# Side-chain swaps in a minibinder for a rice deaminase domain

The starting design is an 80-residue minibinder that lays helices 1 and 3 against a CMP/dCMP-type deaminase domain-containing protein from rice (Oryza).

Target sequence, possibly just one domain of that protein: MAAAAAEFMELALEQAKFALDNLEVPVGCVIVEDGKVISSGSNKTNATRNATRHAEMEAIDILLREWQGMGLDQPQVAEKFARCDLYE

Starting binder: SAVRAMMLLTKALINVMEWSGDKQLRAAGAELRKEFNVAEAEMIANANGSPAVKERIKQKFVKIIRAAIIHLMEARERNQ

Co-folded model of the target and the binder:
Amino acid sequence: MAAAAAEFMELALEQAKFALDNLEVPVGCVIVEDGKVISSGSNKTNATRNATRHAEMEAIDILLREWQGMGLDQPQVAEKFARCDLYE
Amino acid sequence: SAVRAMMLLTKALINVMEWSGDKQLRAAGAELRKEFNVAEAEMIANANGSPAVKERIKQKFVKIIRAAIIHLMEARERNQ
């Protein structure tokens, strides 16, 4: 695992810790583009299967809202996501 | 690995599609999951493969990401 990937995993764990601090199942993720974290999600539910769904949905929804709000069309948003990685 | 991180993003997009209340989006997600499963199996089978083989597999995930985003955005427009 590259050093940058380890850093991104550490940030995902911080999101999981946030969920734990709020008495939720500790699941978190980050989405990375060009070596930068551009969104994150943490679990805000009490169920493990729902916890993964919630963290991933939150991180993805942030980007969809942001890029659609910037006026990017479908191919443009698709290309942005195609350059992204998810750490969980 | 970098291919695994891309694979996880692809899987997450499909998960969001399949968890949707939108019936068309769920159906599209199920179809993309079939393509994802094949690409994932190919990645596992070629863990020690050449850089060219790994790049080909990565592009399969990229193709799935593109399709997923189109479906997700179309569903958002339908539900506005």
């Amino acid at each position: 695992m590259a050093a940058a990937a380890a850093e991104f995993m550490e940030l995902a764990l911080e999101q999981a810790k946030f969920a734990l601090d709020n008495l939720e199942v500790p699941v978190g993720c980050v989405i990375v583009e060009d070596g930068k974290v551009i969104s994150s999600g943490s679990n805000k539910t009490n169920a493990t299967r729902n916890a993964t769904r919630h963290a991933e949905m939150e991180a993805i929804d942030i980007l969809l809202r942001e890029w659609q709000g910037m006026g990017l069309d479908q191919p443009q948003v698709a290309e942005k996501f195609a350059r992204c990685d998810l750490y969980e | 690995s970098a291919v695994r991180a891309m694979m996880l993003l692809t899987k997450a997009l499909i998960n969001v599609m399949e968890w949707s209340g939108d019936k068309q989006l769920r159906a599209a997600g199920a179809e993309l999951r079939k393509e994802f499963n094949v690409a994932e199996a190919e990645m596992i089978a070629n863990a020690n493969g050449s850089p060219a083989v790994k790049e080909r597999i990565k592009q399969k995930f990229v193709k799935i990401i593109r399709a997923a985003i189109i479906h997700l955005m179309e569903a958002r427009e339908r539900n506005q």

Binder helix 1 runs from a target strand, Asp85 to Tyr87, to a target helix bearing Arg53, Glu56, Met57 and Ile60. Binder helix 3 covers the target's nonpolar Val77, Ala78 and Phe81 and reaches its Asp61 and Gln68.

All structures and binding effects here come from computation, not measurement. Every swap is in the binder, and each mutant is compared with the baseline, the best design so far.

## 1. Ile69Ala

With Ile69Ala in place, predicted binding is much stronger than for the starting design. Alanine touches target Val77, Ala78 and Phe81, just as isoleucine does, while binder Val16 gains contact with target Ile60. The smaller side chain probably lets the helices settle more comfortably. This becomes the baseline.

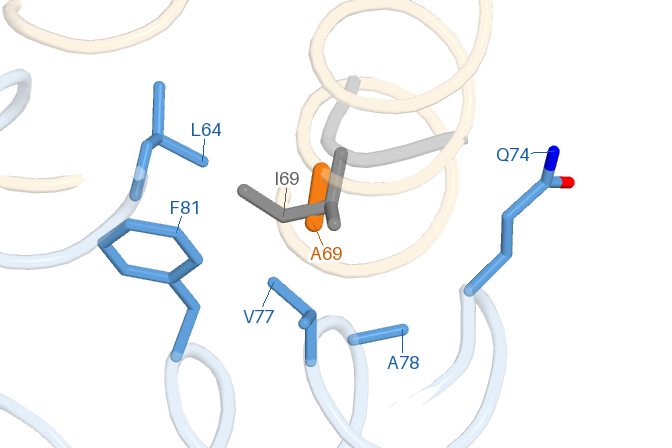
Ile69Ala, with the old side chain gray, the new one orange, and target residues, including Val77, Ala78 and Phe81, blue. The close-ups each come from a single predicted structure, whose polar contacts are dashed; the discussion ignores those that don't recur across predictions.

## 2. Leu9His and Ile70Val

Next come Leu9His and Ile70Val: predicted affinity worsens. Histidine keeps leucine's target neighbours, including Phe81, Cys84 and Leu86, and hydrogen-bonds to the Phe81 backbone. Valine loses target Ala78 and only grazes target Gln74. Burying a polar ring or thinning the packing could each be costly, and neither swap is kept.

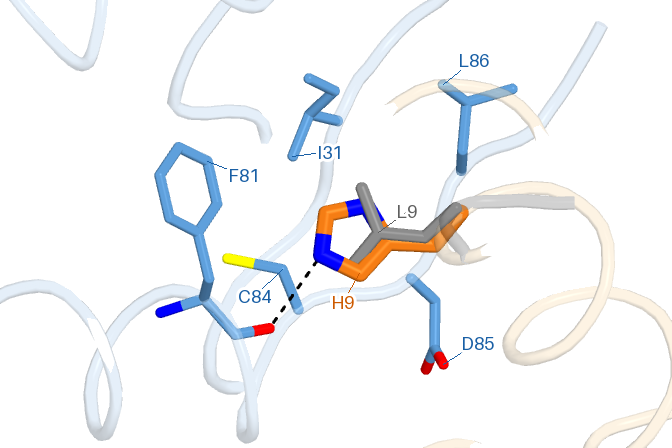
Leu9His beside target Phe81, Cys84 and Leu86.

## 3. Arg66Tyr and Glu74Asn

With Arg66Tyr and Glu74Asn, modelled binding weakens. Tyrosine still lies against target Ala78, Glu79 and Ala82 but cannot form arginine's salt bridge to Glu79. Asparagine adds a hydrogen bond to target Gln74. Losing the charge pair may outweigh that gain, though the swaps are not separated. The baseline stands.

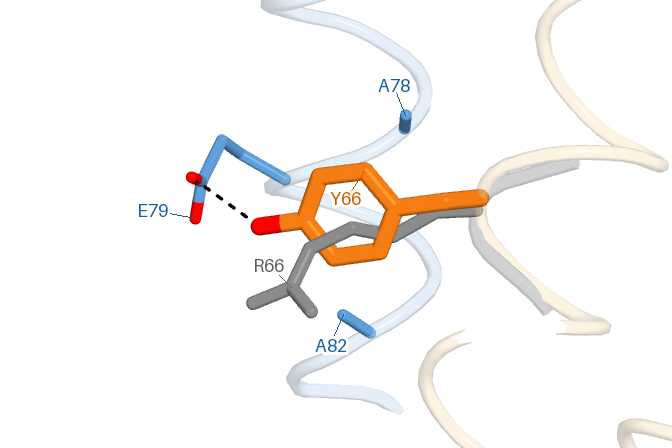
Arg66Tyr beside target Ala78, Glu79 and Ala82.

## 4. Ala69Trp

With Ala69Trp in place, computed binding is far weaker than for the baseline. The mutant has no reliable bound structure, so its contacts are unknown. Presumably an indole ring cannot fit where alanine's methyl meets target Val77, Ala78 and Phe81. Alanine stays.

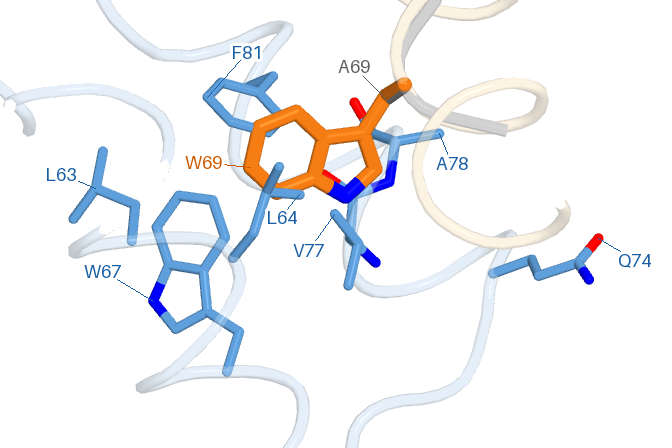
Ala69Trp laid onto the baseline's pose, near target Val77, Ala78 and Phe81.

## 5. Met6Lys and Ile64Leu

This mutant carries Met6Lys and Ile64Leu, and predicted affinity improves. Methionine offers only a backbone hydrogen bond to target Asp85. Lysine forms a salt bridge with that aspartate and hydrogen-bonds to the target backbone at Ala82 and Cys84. Binder position 64 makes no lasting target contact either way, so lysine is the likelier contributor, though untested alone. Both swaps carry forward.

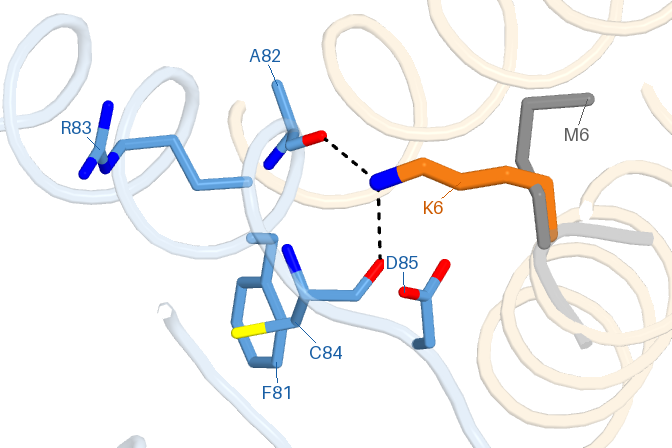
Met6Lys beside target Ala82, Cys84 and Asp85.

## 6. Lys6Ile and Arg66Leu

With Lys6Ile and Arg66Leu, predicted binding weakens sharply. Isoleucine loses lysine's hydrogen bonds and its bridge to target Asp85. Leucine keeps target Ala78 and Ala82 but loses the bridge to target Glu79. Two acidic groups thus lose their partners, a plausible cause of the drop. Neither swap is kept.

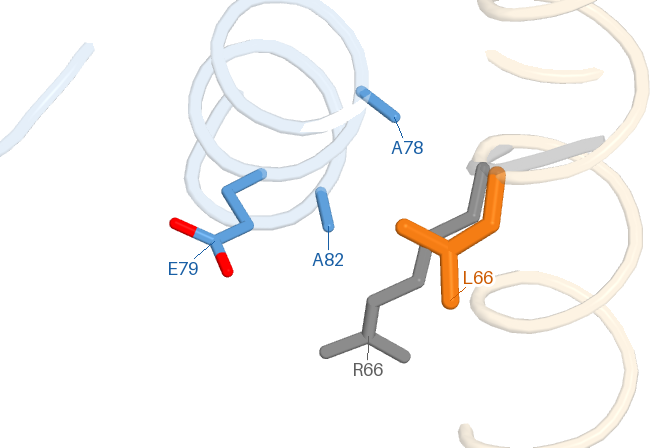
Arg66Leu beside target Ala78, Glu79 and Ala82.

## 7. Met73Ala and Glu74Asp

With Met73Ala and Glu74Asp in place, expected binding is about the same as for the baseline. Alanine still touches target Gln74 and Val77 and makes a backbone hydrogen bond to target Gln68. Aspartate hydrogen-bonds to target Gln74, while binder Arg76 loses its salt bridge to target Asp61. Gains and losses may cancel, and the baseline is unchanged.

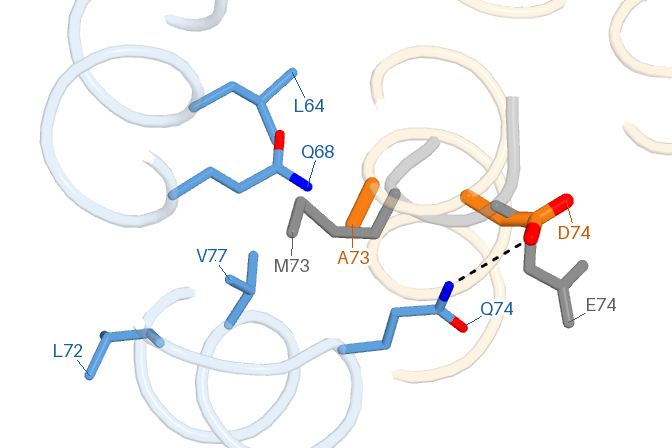
Met73Ala and Glu74Asp near target Gln68, Gln74 and Val77.

## 8. Leu8Val and Ala69Leu

Leu8Val is paired with Ala69Leu: computed affinity worsens greatly. Valine keeps target Leu86 but no longer reaches Glu88. The new leucine loses target Val77, and binder Leu9, Val16 and Arg66 each lose some packing. Bulk at position 69 may be propping the surfaces apart, although Leu8Val could share the blame. Both are dropped.

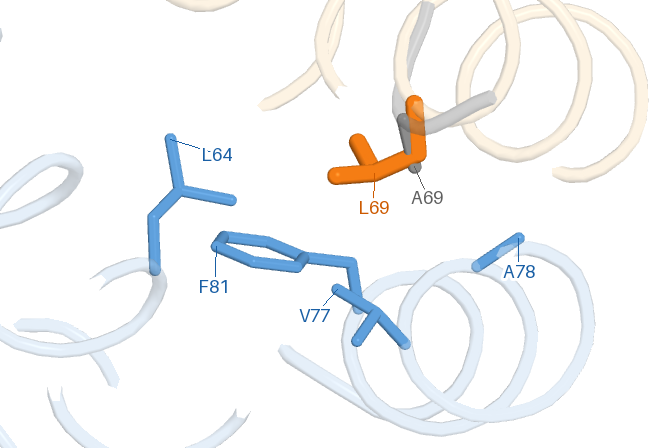
Ala69Leu near target Val77, Ala78 and Phe81.

## 9. Glu74Gln

With Glu74Gln, predicted binding holds steady. Glutamate hardly reaches target Gln74, whereas glutamine rests against it and forms a hydrogen bond. Such a bond may earn little because it replaces bonds to water. The baseline stays.

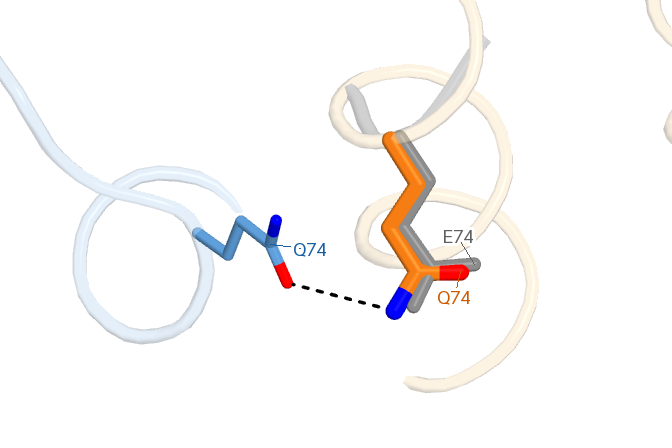
Binder Glu74Gln opposite target Gln74.

## 10. Ala12Asn and Glu74Gln

With Ala12Asn and Glu74Gln in place, modelled binding is stronger than for the baseline. Asparagine keeps alanine's contact with target Glu56 and extends to target Leu86, although binder Asn15 loses its hydrogen bond to Glu56. Glutamine again bonds to target Gln74. Because Glu74Gln alone is neutral, the gain points to asparagine, perhaps filling spare room between the target's helix and strand. Both swaps enter the baseline.

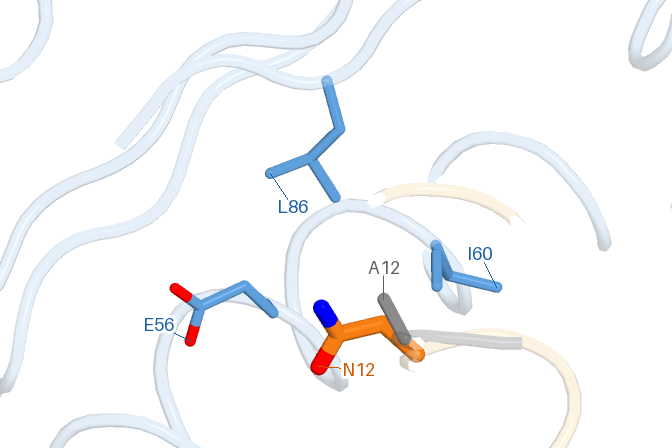
Ala12Asn among target Glu56, Ile60 and Leu86.

## 11. Trp19Asp

The swap is Trp19Asp, and predicted affinity is maintained. Tryptophan lies against target Arg53 and Met57; aspartate keeps the methionine contact and forms a salt bridge with the arginine. Charge pairing apparently substitutes for the ring's broad surface. The baseline retains tryptophan.

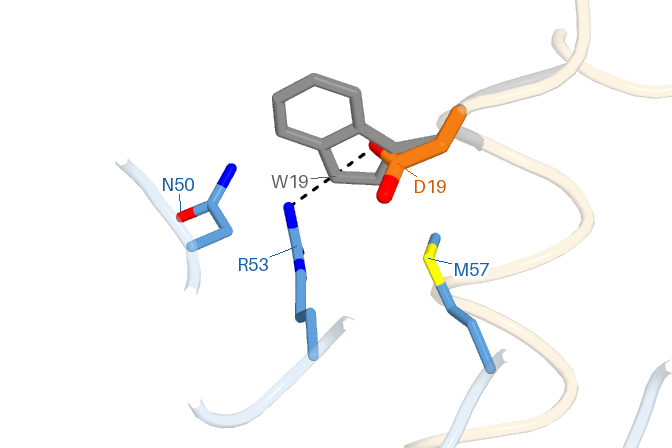
Trp19Asp near target Asn50, Arg53 and Met57.

## 12. Lys6Leu and Met73Asn

With Lys6Leu and Met73Asn, computed binding weakens severely. No trustworthy pose emerges, so we can reason only from chemistry. Leucine cannot reproduce lysine's polar bonds around target Asp85, and asparagine may suit target Val77 less well than methionine does. Alanine's acceptability at position 73 casts more suspicion on the loss of lysine. Neither swap is kept.

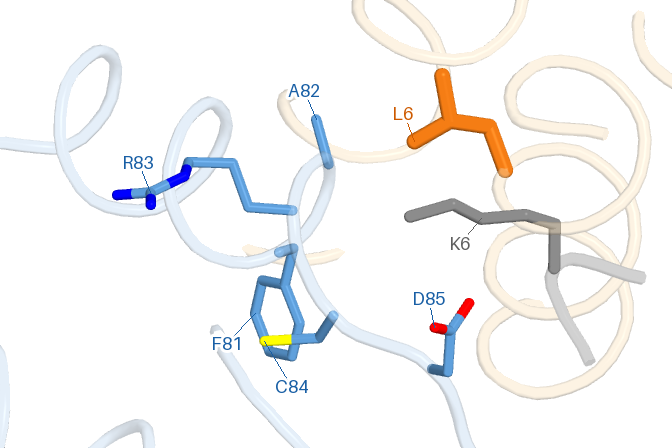
Lys6Leu with target Ala82, Cys84 and Asp85.

## 13. Trp19Asp and Gln74Asp

With Trp19Asp and Gln74Asp in place, predicted binding roughly matches the baseline. Binder Asp19 again pairs with target Arg53, while binder Asp74 gives up the hydrogen bond to target Gln74 and scarcely meets it. That bond again appears dispensable. The baseline stands.

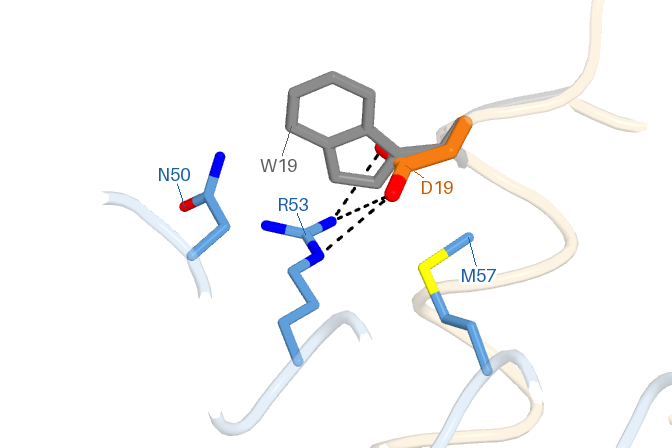
Trp19Asp beside target Arg53 and Met57.

## 14. Lys6Phe and Asn12Ile

Now take Lys6Phe with Asn12Ile: expected affinity falls steeply. Isoleucine adds contact with target Ile60, but phenylalanine only brushes lysine's former partners. Binder Ala5 also loses its backbone hydrogen bond to target Leu86. The start of helix 1 seems to loosen from the strand, though isoleucine's part in this is unknown. Both are dropped.

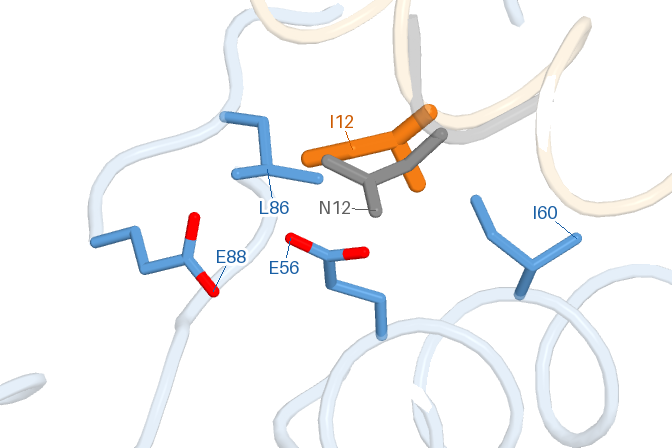
Asn12Ile among target Glu56, Ile60 and Leu86.

## 15. Leu13Tyr and Leu72Glu

With Leu13Tyr and Leu72Glu, modelled binding weakens. Tyrosine keeps target Ile60 and Phe81 and adds Leu64, but binder Leu9 loses Phe81. Glutamate still touches target Leu64, now placing a charge against a hydrocarbon. Either crowding or that mismatch could explain the result, and the baseline stays.

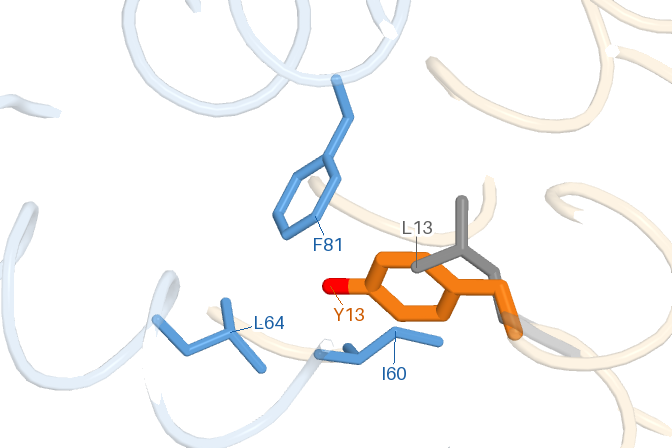
Leu13Tyr among target Ile60, Leu64 and Phe81.

## 16. Ala5Arg and Ala69Val

With Ala5Arg and Ala69Val in place, predicted binding is weaker than for the baseline. Arginine gains a salt bridge to target Asp85 and a hydrogen bond to target Tyr87, but forfeits alanine's backbone bond to target Leu86. Valine keeps the same target neighbours as alanine while taking more room. The lost bond or the extra bulk may be responsible; neither swap is kept.

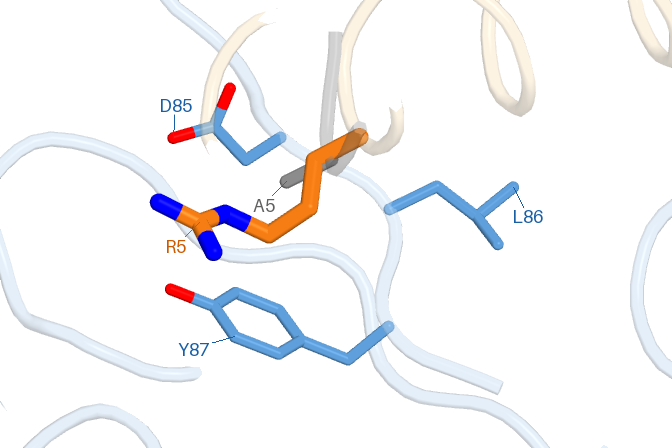
Ala5Arg beside target Asp85, Leu86 and Tyr87.

## 17. Val16Thr and Arg76Ile

For Val16Thr with Arg76Ile, computed affinity is maintained. Threonine only skims target Met57 and Ile60, where valine packs. Isoleucine keeps target Leu64 and Gln68 but loses arginine's hydrogen bond to Gln68 and salt bridge to target Asp61. The contacts do not explain why these losses cost so little. The baseline is unchanged.

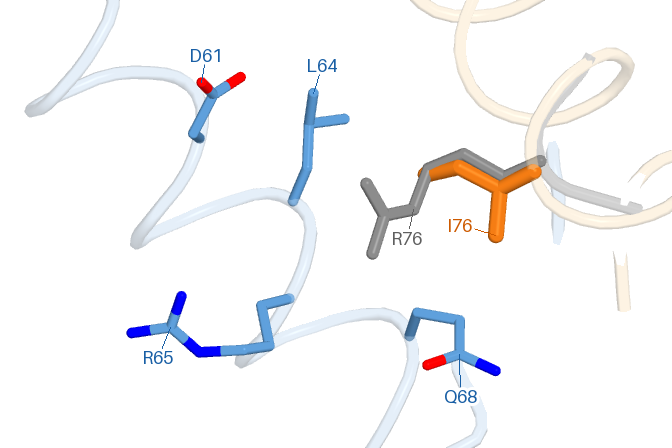
Arg76Ile near target Asp61, Leu64 and Gln68.

## 18. Leu13Phe and Ile65Leu

With Leu13Phe and Ile65Leu, predicted binding weakens. Both positions keep their target partners, including Phe81, yet binder Leu9, Val16 and Ala69 lose target Phe81, Ile60 and Val77, respectively. As in mutant 15, a ring at position 13 may displace its neighbours, though neither mutant isolates it. Both swaps are dropped.

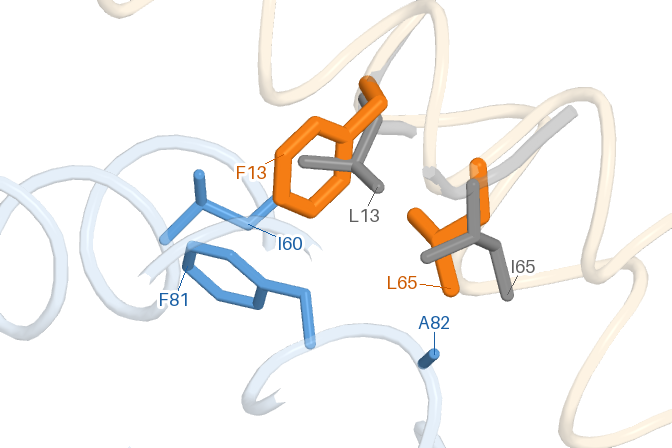
Leu13Phe and Ile65Leu near target Ile60, Phe81 and Ala82.

## What this target wants from a binder

The best design overall is mutant 10, carrying Met6Lys, Ala12Asn, Ile64Leu, Ile69Ala and Glu74Gln. Its interface is confidently modelled, and its predicted binding is far stronger than the starting design's.

Final binder: SAVRAKMLLTKNLINVMEWSGDKQLRAAGAELRKEFNVAEAEMIANANGSPAVKERIKQKFVKLIRAAAIHLMQARERNQ

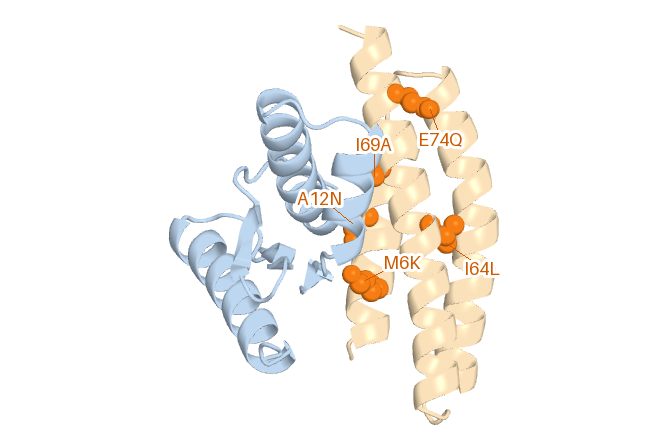
The final complex, with the target pale blue, the binder pale orange, and side chains that differ from the start as orange spheres.

The predictions favor a closely fitted nonpolar core around target Phe81. Binder position 69 does best as alanine, and every design with something larger there fares worse. Leu9, Leu13, Ile65, Ile70 and Leu72 supply the binder's surrounding packing. Paired swaps suggest avoiding rings at positions 9 and 13 and a negative charge at 72.

Near the target strand, the predictions favor binder Lys6, which engages both target Asp85 and the nearby backbone; every mutant that trades it for a hydrophobic residue does far worse, always alongside a second swap. They also favor asparagine at binder position 12 and, more tentatively, keeping Arg66 and the backbone hydrogen bond of Ala5.

Binder positions 16, 19, 73, 74 and 76 each accept at least one alternative with little predicted change. Extra polar bonds there appear to matter less than a small residue at 69, an uncrowded aliphatic core and a lysine at 6.